# Designing a helical minibinder against a bacterial nucleotidyltransferase

This site on a bacterial nucleotidyltransferase mixes hydrophobic side chains, acidic groups and exposed strand backbone. The chemical problem is to cover the nonpolar surface without taking water away from polar groups and leaving them unpartnered.

Target sequence: MALRQEILSTLKQAKNALTDRYGIQALALFGSYSREDANTDSDVDILVELKSPIGIRFIDLADELETLLHRKVDLVSRNGIKPKYFASIERDLIYV

Starting binder, 80 residues: DDVEEVLISLFYKLARFIKENKKKLTKEQIKFILSAFIDVLDAADEEDDDDDDDDAFSKKSKFFEKRSVLLDYLEELQQQ

The two are predicted to dock like this:
């Protein structure tokens, strides 16, 4: 519980700067950290919606999030996922 | 499933390697590496298509998303 709120607070605080640099339309936490069933080796699953493709800077965004959260991040682009996968994670999404 | 985790980990390692070594690699070398990895992702997706299990959608979606990121990078290289 405290960990999930810490992650969400960090993302909320960083969202404006990240949006300015990368063109973010939406940013959300999902997966085991959102459900609060993560272990110490779990990646933080973050969904991002981008206004337009950012190419290799996608990795820069992921690295920046890892630095902010002090944890491994799996960054997933909303624009690139199939409808069935989105449906499977939709209940876990917490937008910031 | 272990295969999916390995492929996602490899995606990040490969992309970081290319980014850190961009000046040492030619555009053609980068395009070849990205295309080869896209082929690996496509081959993994084809094996999942032979599976009647609906849970295969999760594997395909993650591979497809990473494939999309690689394609975006290829397009970025064309503009240089």
């Amino acid at each position: 519980m405290a960990l999930r709120q810490e992650i969400l607070s960090t993302l909320k605080q960083a969202k404006n700067a990240l949006t300015d640099r990368y063109g973010i339309q939406a940013l959300a936490l999902f997966g085991s950290y959102s459900r609060e069933d993560a272990n110490t080796d779990s990646d933080v699953d973050i969904l991002v919606e981008l206004k337009s493709p950012i190419g290799i800077r996608f990795i820069d965004l992921a690295d920046e999030l890892e630095t902010l959260l002090h944890r491994k991040v799996d960054l997933v682009s909303r624009n690139g996922i199939k409808p069935k996968y989105f449906a499977s994670i939709e209940r876990d999404l917490i937008y910031v | 499933d272990d295969v999916e985790e390995v492929l996602i980990s490899l995606f990040y390692k490969l992309a970081r390697f290319i980014k850190e070594n961009k000046k040492k690699l030619t555009k053609e070398q980068i395009k070849f590496i990205l295309s080869a990895f896209i082929d690996v992702l496509d081959a993994a997706d084809e094996e999942d298509d032979d599976d009647d299990d609906d849970d295969a959608f999760s594997k395909k979606s993650k591979f497809f998303e990473k494939r999309s990121v690689l394609l975006d990078y290829l397009e970025e290289l064309q503009q240089q």

All structures and effects on binding here come from computed models of the complex and assessment of their interfaces, not from measurement.

The starting binder uses helices 1 and 3. Helix 1 covers target Ile59 and reaches the acidic residues around it, while helix 3 runs from target Tyr85 past the strand to target Ile56. Each step modifies the best design so far, called the template, and is compared with it.

1. Valine in place of Tyr12, on binder helix 1, is expected to reduce affinity greatly. The tyrosine rests against target Ile59 and hydrogen bonds to target Asp74 and the Leu75 backbone. With valine, the binder cannot be placed reliably. A short, branched side chain has neither the reach nor the hydroxyl for these interactions, which probably explains the loss. Tyr12 stays.

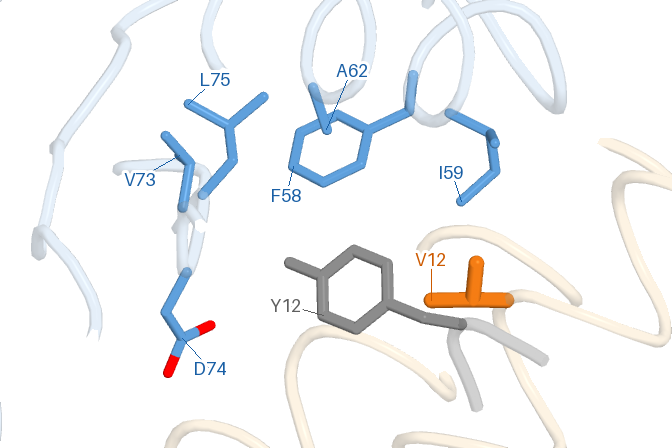
Valine (orange) in place of binder Tyr12 (gray), with target residues including Ile59, Asp74 and Leu75 in blue. Dashes in these pictures mark polar contacts in a single prediction; the text follows the consensus of the predictions, so the two can differ.

2. Arginine in place of Lys60, on helix 3, is predicted to be neutral. The lysine only grazes target Lys82, and arginine finds no lasting partner. Exchanging one positive side chain for another at the rim seems to matter little, and the template is unchanged.

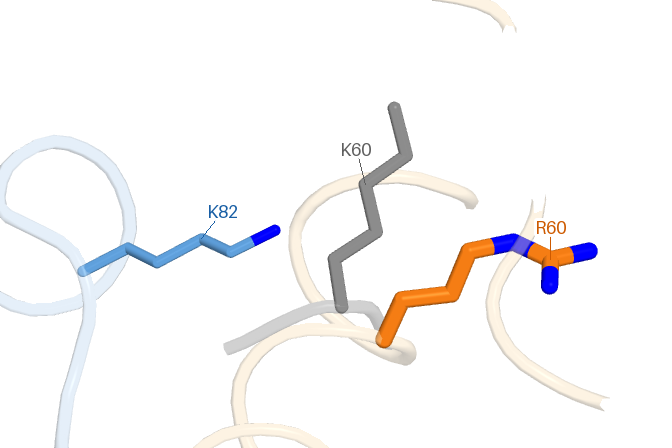
Arginine in place of binder Lys60, shown with target Lys82.

3. With tryptophan in place of Phe11 on helix 1 and phenylalanine in place of Tyr73 on helix 3, predicted binding is about the same. Position 11 adds target Phe58 to its contact with Ile59, position 73 adds target Gly55 to Ile56, and binder Phe64 now meets target Gly80. The extra contacts bring no net benefit, so neither substitution is kept. The hydroxyl of Tyr73 looks dispensable, although the two substitutions could be offsetting each other.

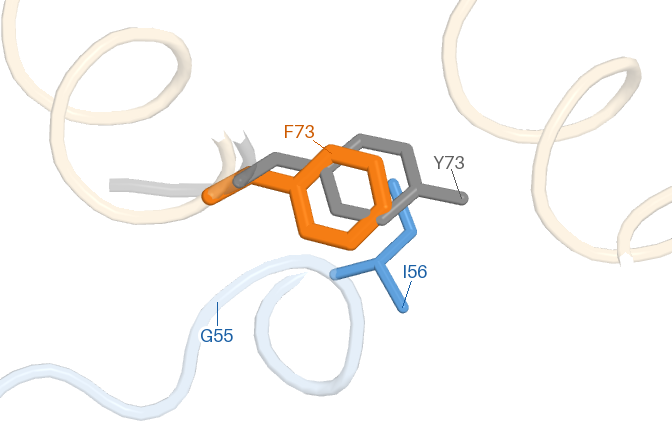
Phenylalanine in place of binder Tyr73, beside target Gly55 and Ile56.

4. Histidine in place of Tyr73 gives a much poorer predicted binder. Tyrosine lies against target Ile56, whereas the variant has no dependable binding arrangement. The smaller, more polar imidazole is probably a poor partner for that aliphatic side chain, and it is discarded.

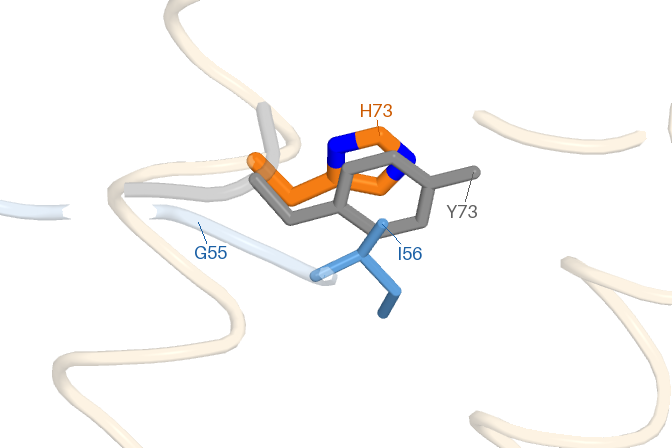
Histidine in place of binder Tyr73, with target Gly55 and Ile56.

5. The design with glycine in place of Lys19 on helix 1 and glutamine in place of Lys60 is predicted to bind more weakly. In the template, Lys19 forms salt bridges with target Asp60 and Asp63, while Lys60 hardly reaches the target. The variant's position is uncertain. Lost charge pairing and a more flexible helix make glycine the likelier cause, but this step does not separate the two. Both are dropped.

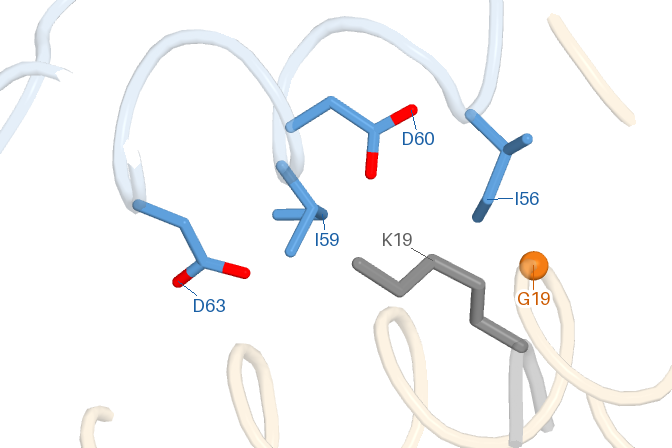
Glycine in place of binder Lys19, with target Ile56, Ile59, Asp60 and Asp63.

6. Isoleucine in place of Asp72, on helix 3, is predicted to be deleterious. The aspartate sits against Pro53 in a target loop, and no convincing complex emerges with isoleucine. A hydrophobic residue might seem a natural neighbour for proline, so the contacts do not explain this result. Asp72 remains.

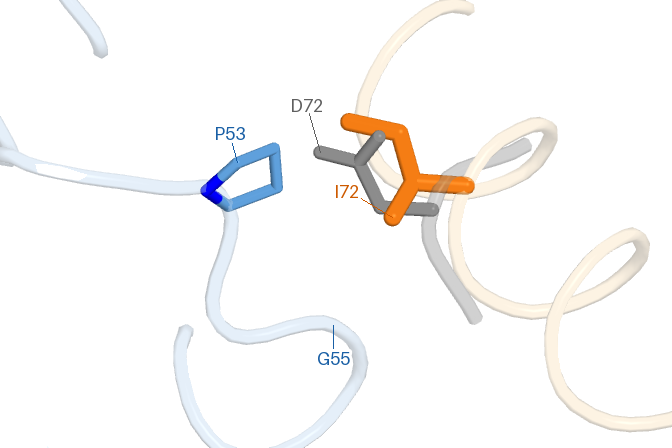
Isoleucine in place of binder Asp72, near target Pro53 and Gly55.

7. With proline in place of Arg16, on helix 1, predicted binding is weaker. Arginine pairs with target Asp63 and Glu66, and the variant has no well-defined placement. Proline removes both the positive charge and a backbone NH used in helical hydrogen bonding, and either loss could be responsible. The starting design is still the template.

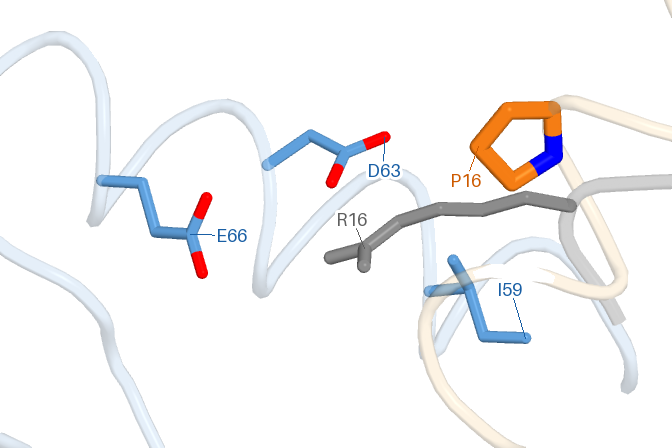
Proline in place of binder Arg16, with target Ile59, Asp63 and Glu66.

8. Glutamate in place of Asp54 and methionine in place of Ser61, both on helix 3, are together expected to enhance affinity. Position 54 has no persistent target contact before or after. Serine touches only target Tyr85, whereas methionine also reaches target Phe30 and Ile81, suggesting that it fills hydrophobic space left empty by serine. It is the likelier contributor, though it is not tested alone. Elsewhere, binder Ile18 meets target Ile56 and binder Lys60 meets target Tyr85, while binder Phe11, Arg16 and Glu65 lose their respective contacts with target Ile59, Glu66 and Ile81. Both substitutions enter the template.

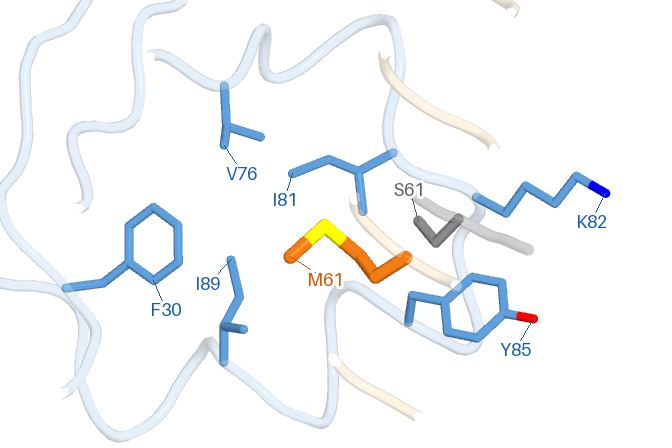
Methionine in place of binder Ser61, among target residues including Phe30, Ile81, Tyr85 and Ile89.

9. Alanine in place of Phe57, on helix 3, leaves predicted binding essentially unchanged. The ring lies on target Tyr85 and Ser88, which alanine only brushes, and binder Lys19 gains a salt bridge to target Asp63. Either the ring contributes little or that gain compensates for it. The template keeps Phe57.

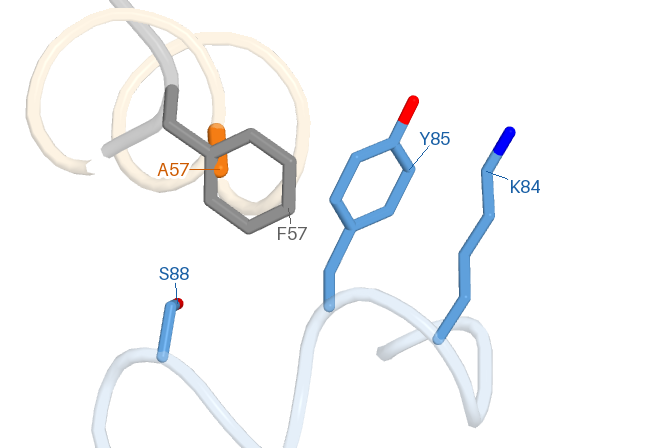
Alanine in place of binder Phe57, with target Lys84, Tyr85 and Ser88.

10. Arginine in place of Glu65, on helix 3, is predicted to be strongly deleterious. Glutamate fits against target Val76, Ser77 and Gly80 and hydrogen bonds to the Ser77 backbone. The arginine variant yields no trustworthy complex. Its side chain is longer, oppositely charged and a hydrogen bond donor, so it probably cannot stand in for an acceptor here. Glu65 is retained.

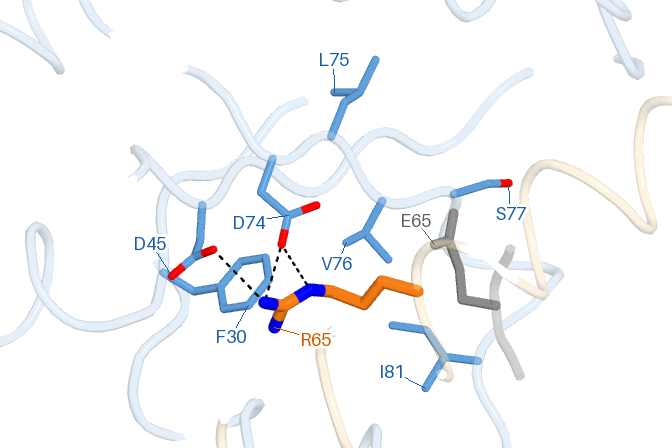
Arginine in place of binder Glu65, with target residues including Asp74, Val76, Ser77 and Ile81.

11. Methionine in place of Tyr73 gives a much better predicted binder. It preserves the contacts that tyrosine makes in this template, with target Gly55 and Ile56, and adds target Ile59. Binder Phe11 regains target Ile59, binder Arg16 recovers its salt bridge to target Glu66, and binder Tyr12 settles against target Asp74. Binder Ile18, Met61 and Lys62 give up packing against target Ile56, Phe30 and Asp74, respectively. A flexible nonpolar chain may fit this patch better than any of the rings tried, letting helix 1 reseat as well. Met73 is carried forward.

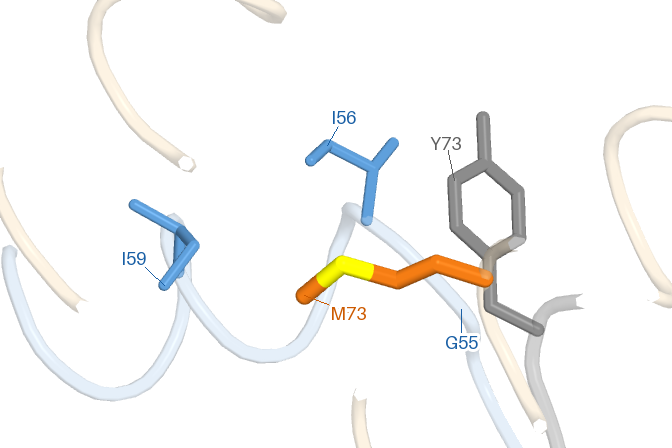
Methionine in place of binder Tyr73, with target Gly55, Ile56 and Ile59.

12. Leucine in place of Lys22, on helix 1, is expected to reduce affinity. Lysine makes only glancing contact with target Ile56, and leucine makes none consistently. So small a difference does not account for the result, though losing positive charge near an acidic surface may contribute. Lys22 stays.

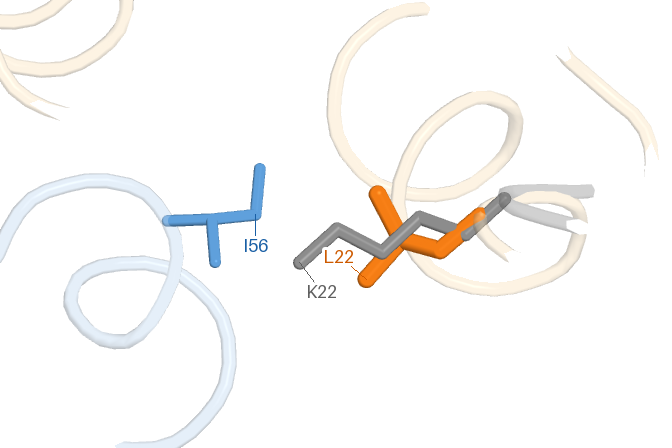
Leucine in place of binder Lys22, shown with target Ile56.

13. Tyrosine in place of Phe57 is predicted to be neutral. Either ring leans on target Tyr85, and the hydroxyl finds no new partner. Together with the alanine result, this suggests a tolerant position. The template is unchanged.

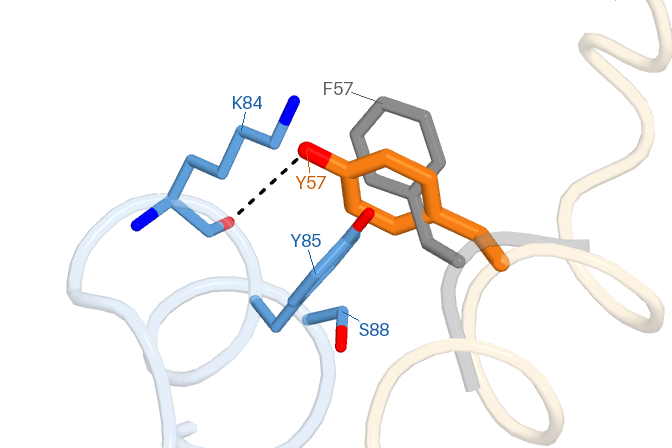
Tyrosine in place of binder Phe57, beside target Lys84, Tyr85 and Ser88.

14. With glycine in place of Ala15, on helix 1, the design is predicted to bind more tightly. Alanine presses on target Ile59, while glycine only skims target Ile56 and Ile59, and binder Tyr12 gains contact with target Ala62. Glycine usually costs helix stability, but removing the methyl group may let this helix sit more snugly on the target. Gly15 joins the template.

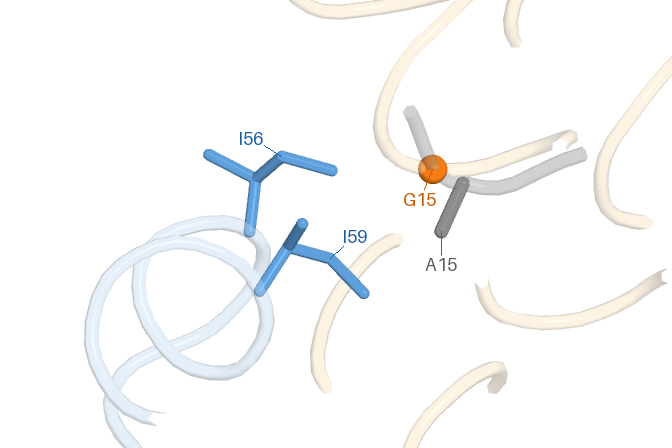
Glycine in place of binder Ala15, with target Ile56 and Ile59.

15. Histidine in place of Ser68, on helix 3, is expected to leave affinity about where it is. Serine scarcely reaches target Gly80, whereas histidine lies against target Asn79 and Gly80. The added contact may be too superficial to help, and it is not adopted.

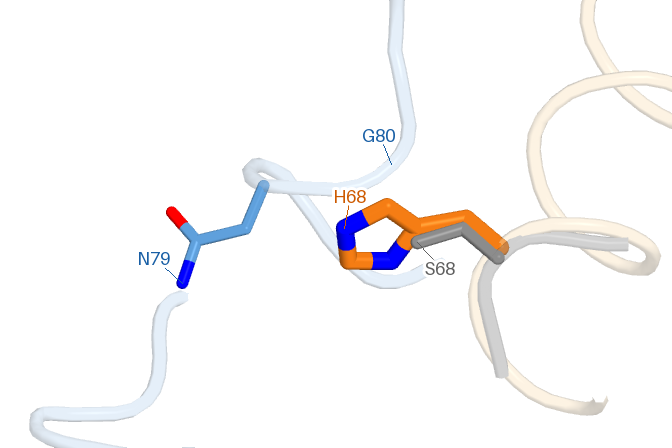
Histidine in place of binder Ser68, near target Asn79 and Gly80.

16. Leucine in place of Phe63, on helix 3, makes an equivalent predicted binder. Neither side chain engages the target steadily, which fits the outcome. Binder Glu76 loses its contact with target Gly55 at no evident cost. Phe63 remains.

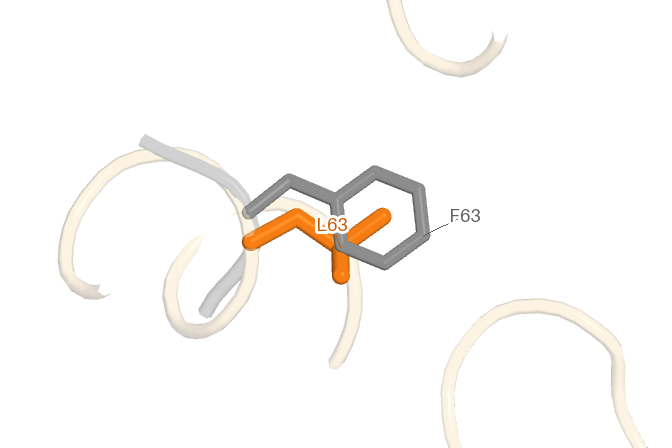
Leucine in place of binder Phe63, with no target residue close enough to draw.

17. Arginine in place of Lys19, combined with glutamate in place of Val69 on helix 3, is predicted to be neutral. Arginine keeps the salt bridges to target Asp60 and Asp63 but loses lysine's packing against target Ile56, Ile59 and Asp60. Glutamate touches target Phe58 as valine does. Binder Glu54 gains a salt bridge to target Arg91, and binder Glu76 leaves target Gly55. Gains and losses may cancel, and neither substitution is kept.

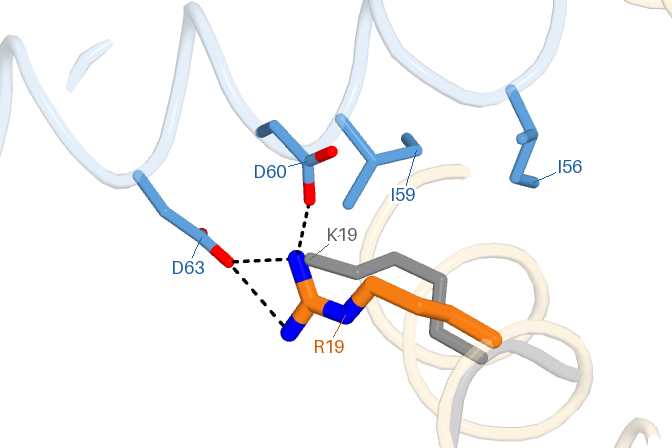
Arginine in place of binder Lys19, with target Ile56, Ile59, Asp60 and Asp63.

The best design is the template from step 14, a much better predicted binder than the start, with a confidently modelled interface. It carries Gly15, Glu54, Met61 and Met73.

Final sequence: DDVEEVLISLFYKLGRFIKENKKKLTKEQIKFILSAFIDVLDAADEEDDDDDDEDAFSKKMKFFEKRSVLLDMLEELQQQ

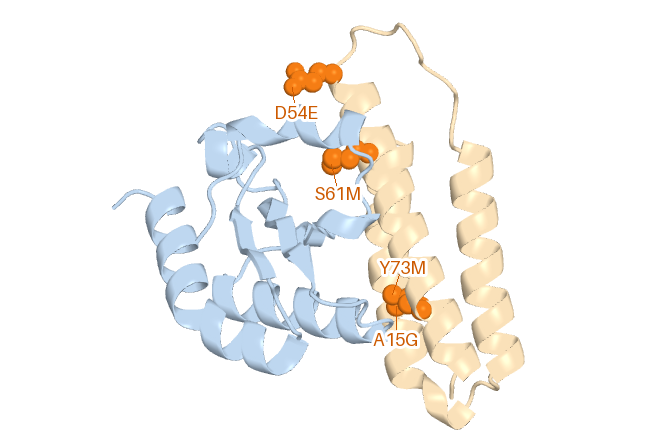
The final complex, with the target pale blue, the binder pale orange and the side chains that differ from the start as orange spheres.

For this target, the predictions favor flexible nonpolar side chains on the hydrophobic patches. The clearest case is binder Met73, against target Gly55, Ile56 and Ile59. Binder Met61, against target Ile81, Tyr85 and Ile89 in the final model, appears to follow the same principle, although it arrives together with Glu54. Binder Phe11 and Val69 cover target Phe58, and glycine is favored over alanine at position 15, facing target Ile59.

The predictions also favor keeping the polar anchors. These are binder Tyr12, bonded to target Asp74 and the Leu75 backbone, and binder Glu65, bonded to the target Ser77 backbone. Positive side chains at binder positions 16 and 19 match target Asp60, Asp63 and Glu66. Binder Lys62 and Lys66 pair with target Asp74, though neither is varied.

The models argue against valine at binder position 12, proline at 16, arginine at 65 and histidine at 73, as well as leucine at 22, isoleucine at 72 and the pairing of glycine at 19 with glutamine at 60. Positions 57, 63 and 68 tolerate the substitutions tried, and extra contact alone is no assurance of stronger predicted binding.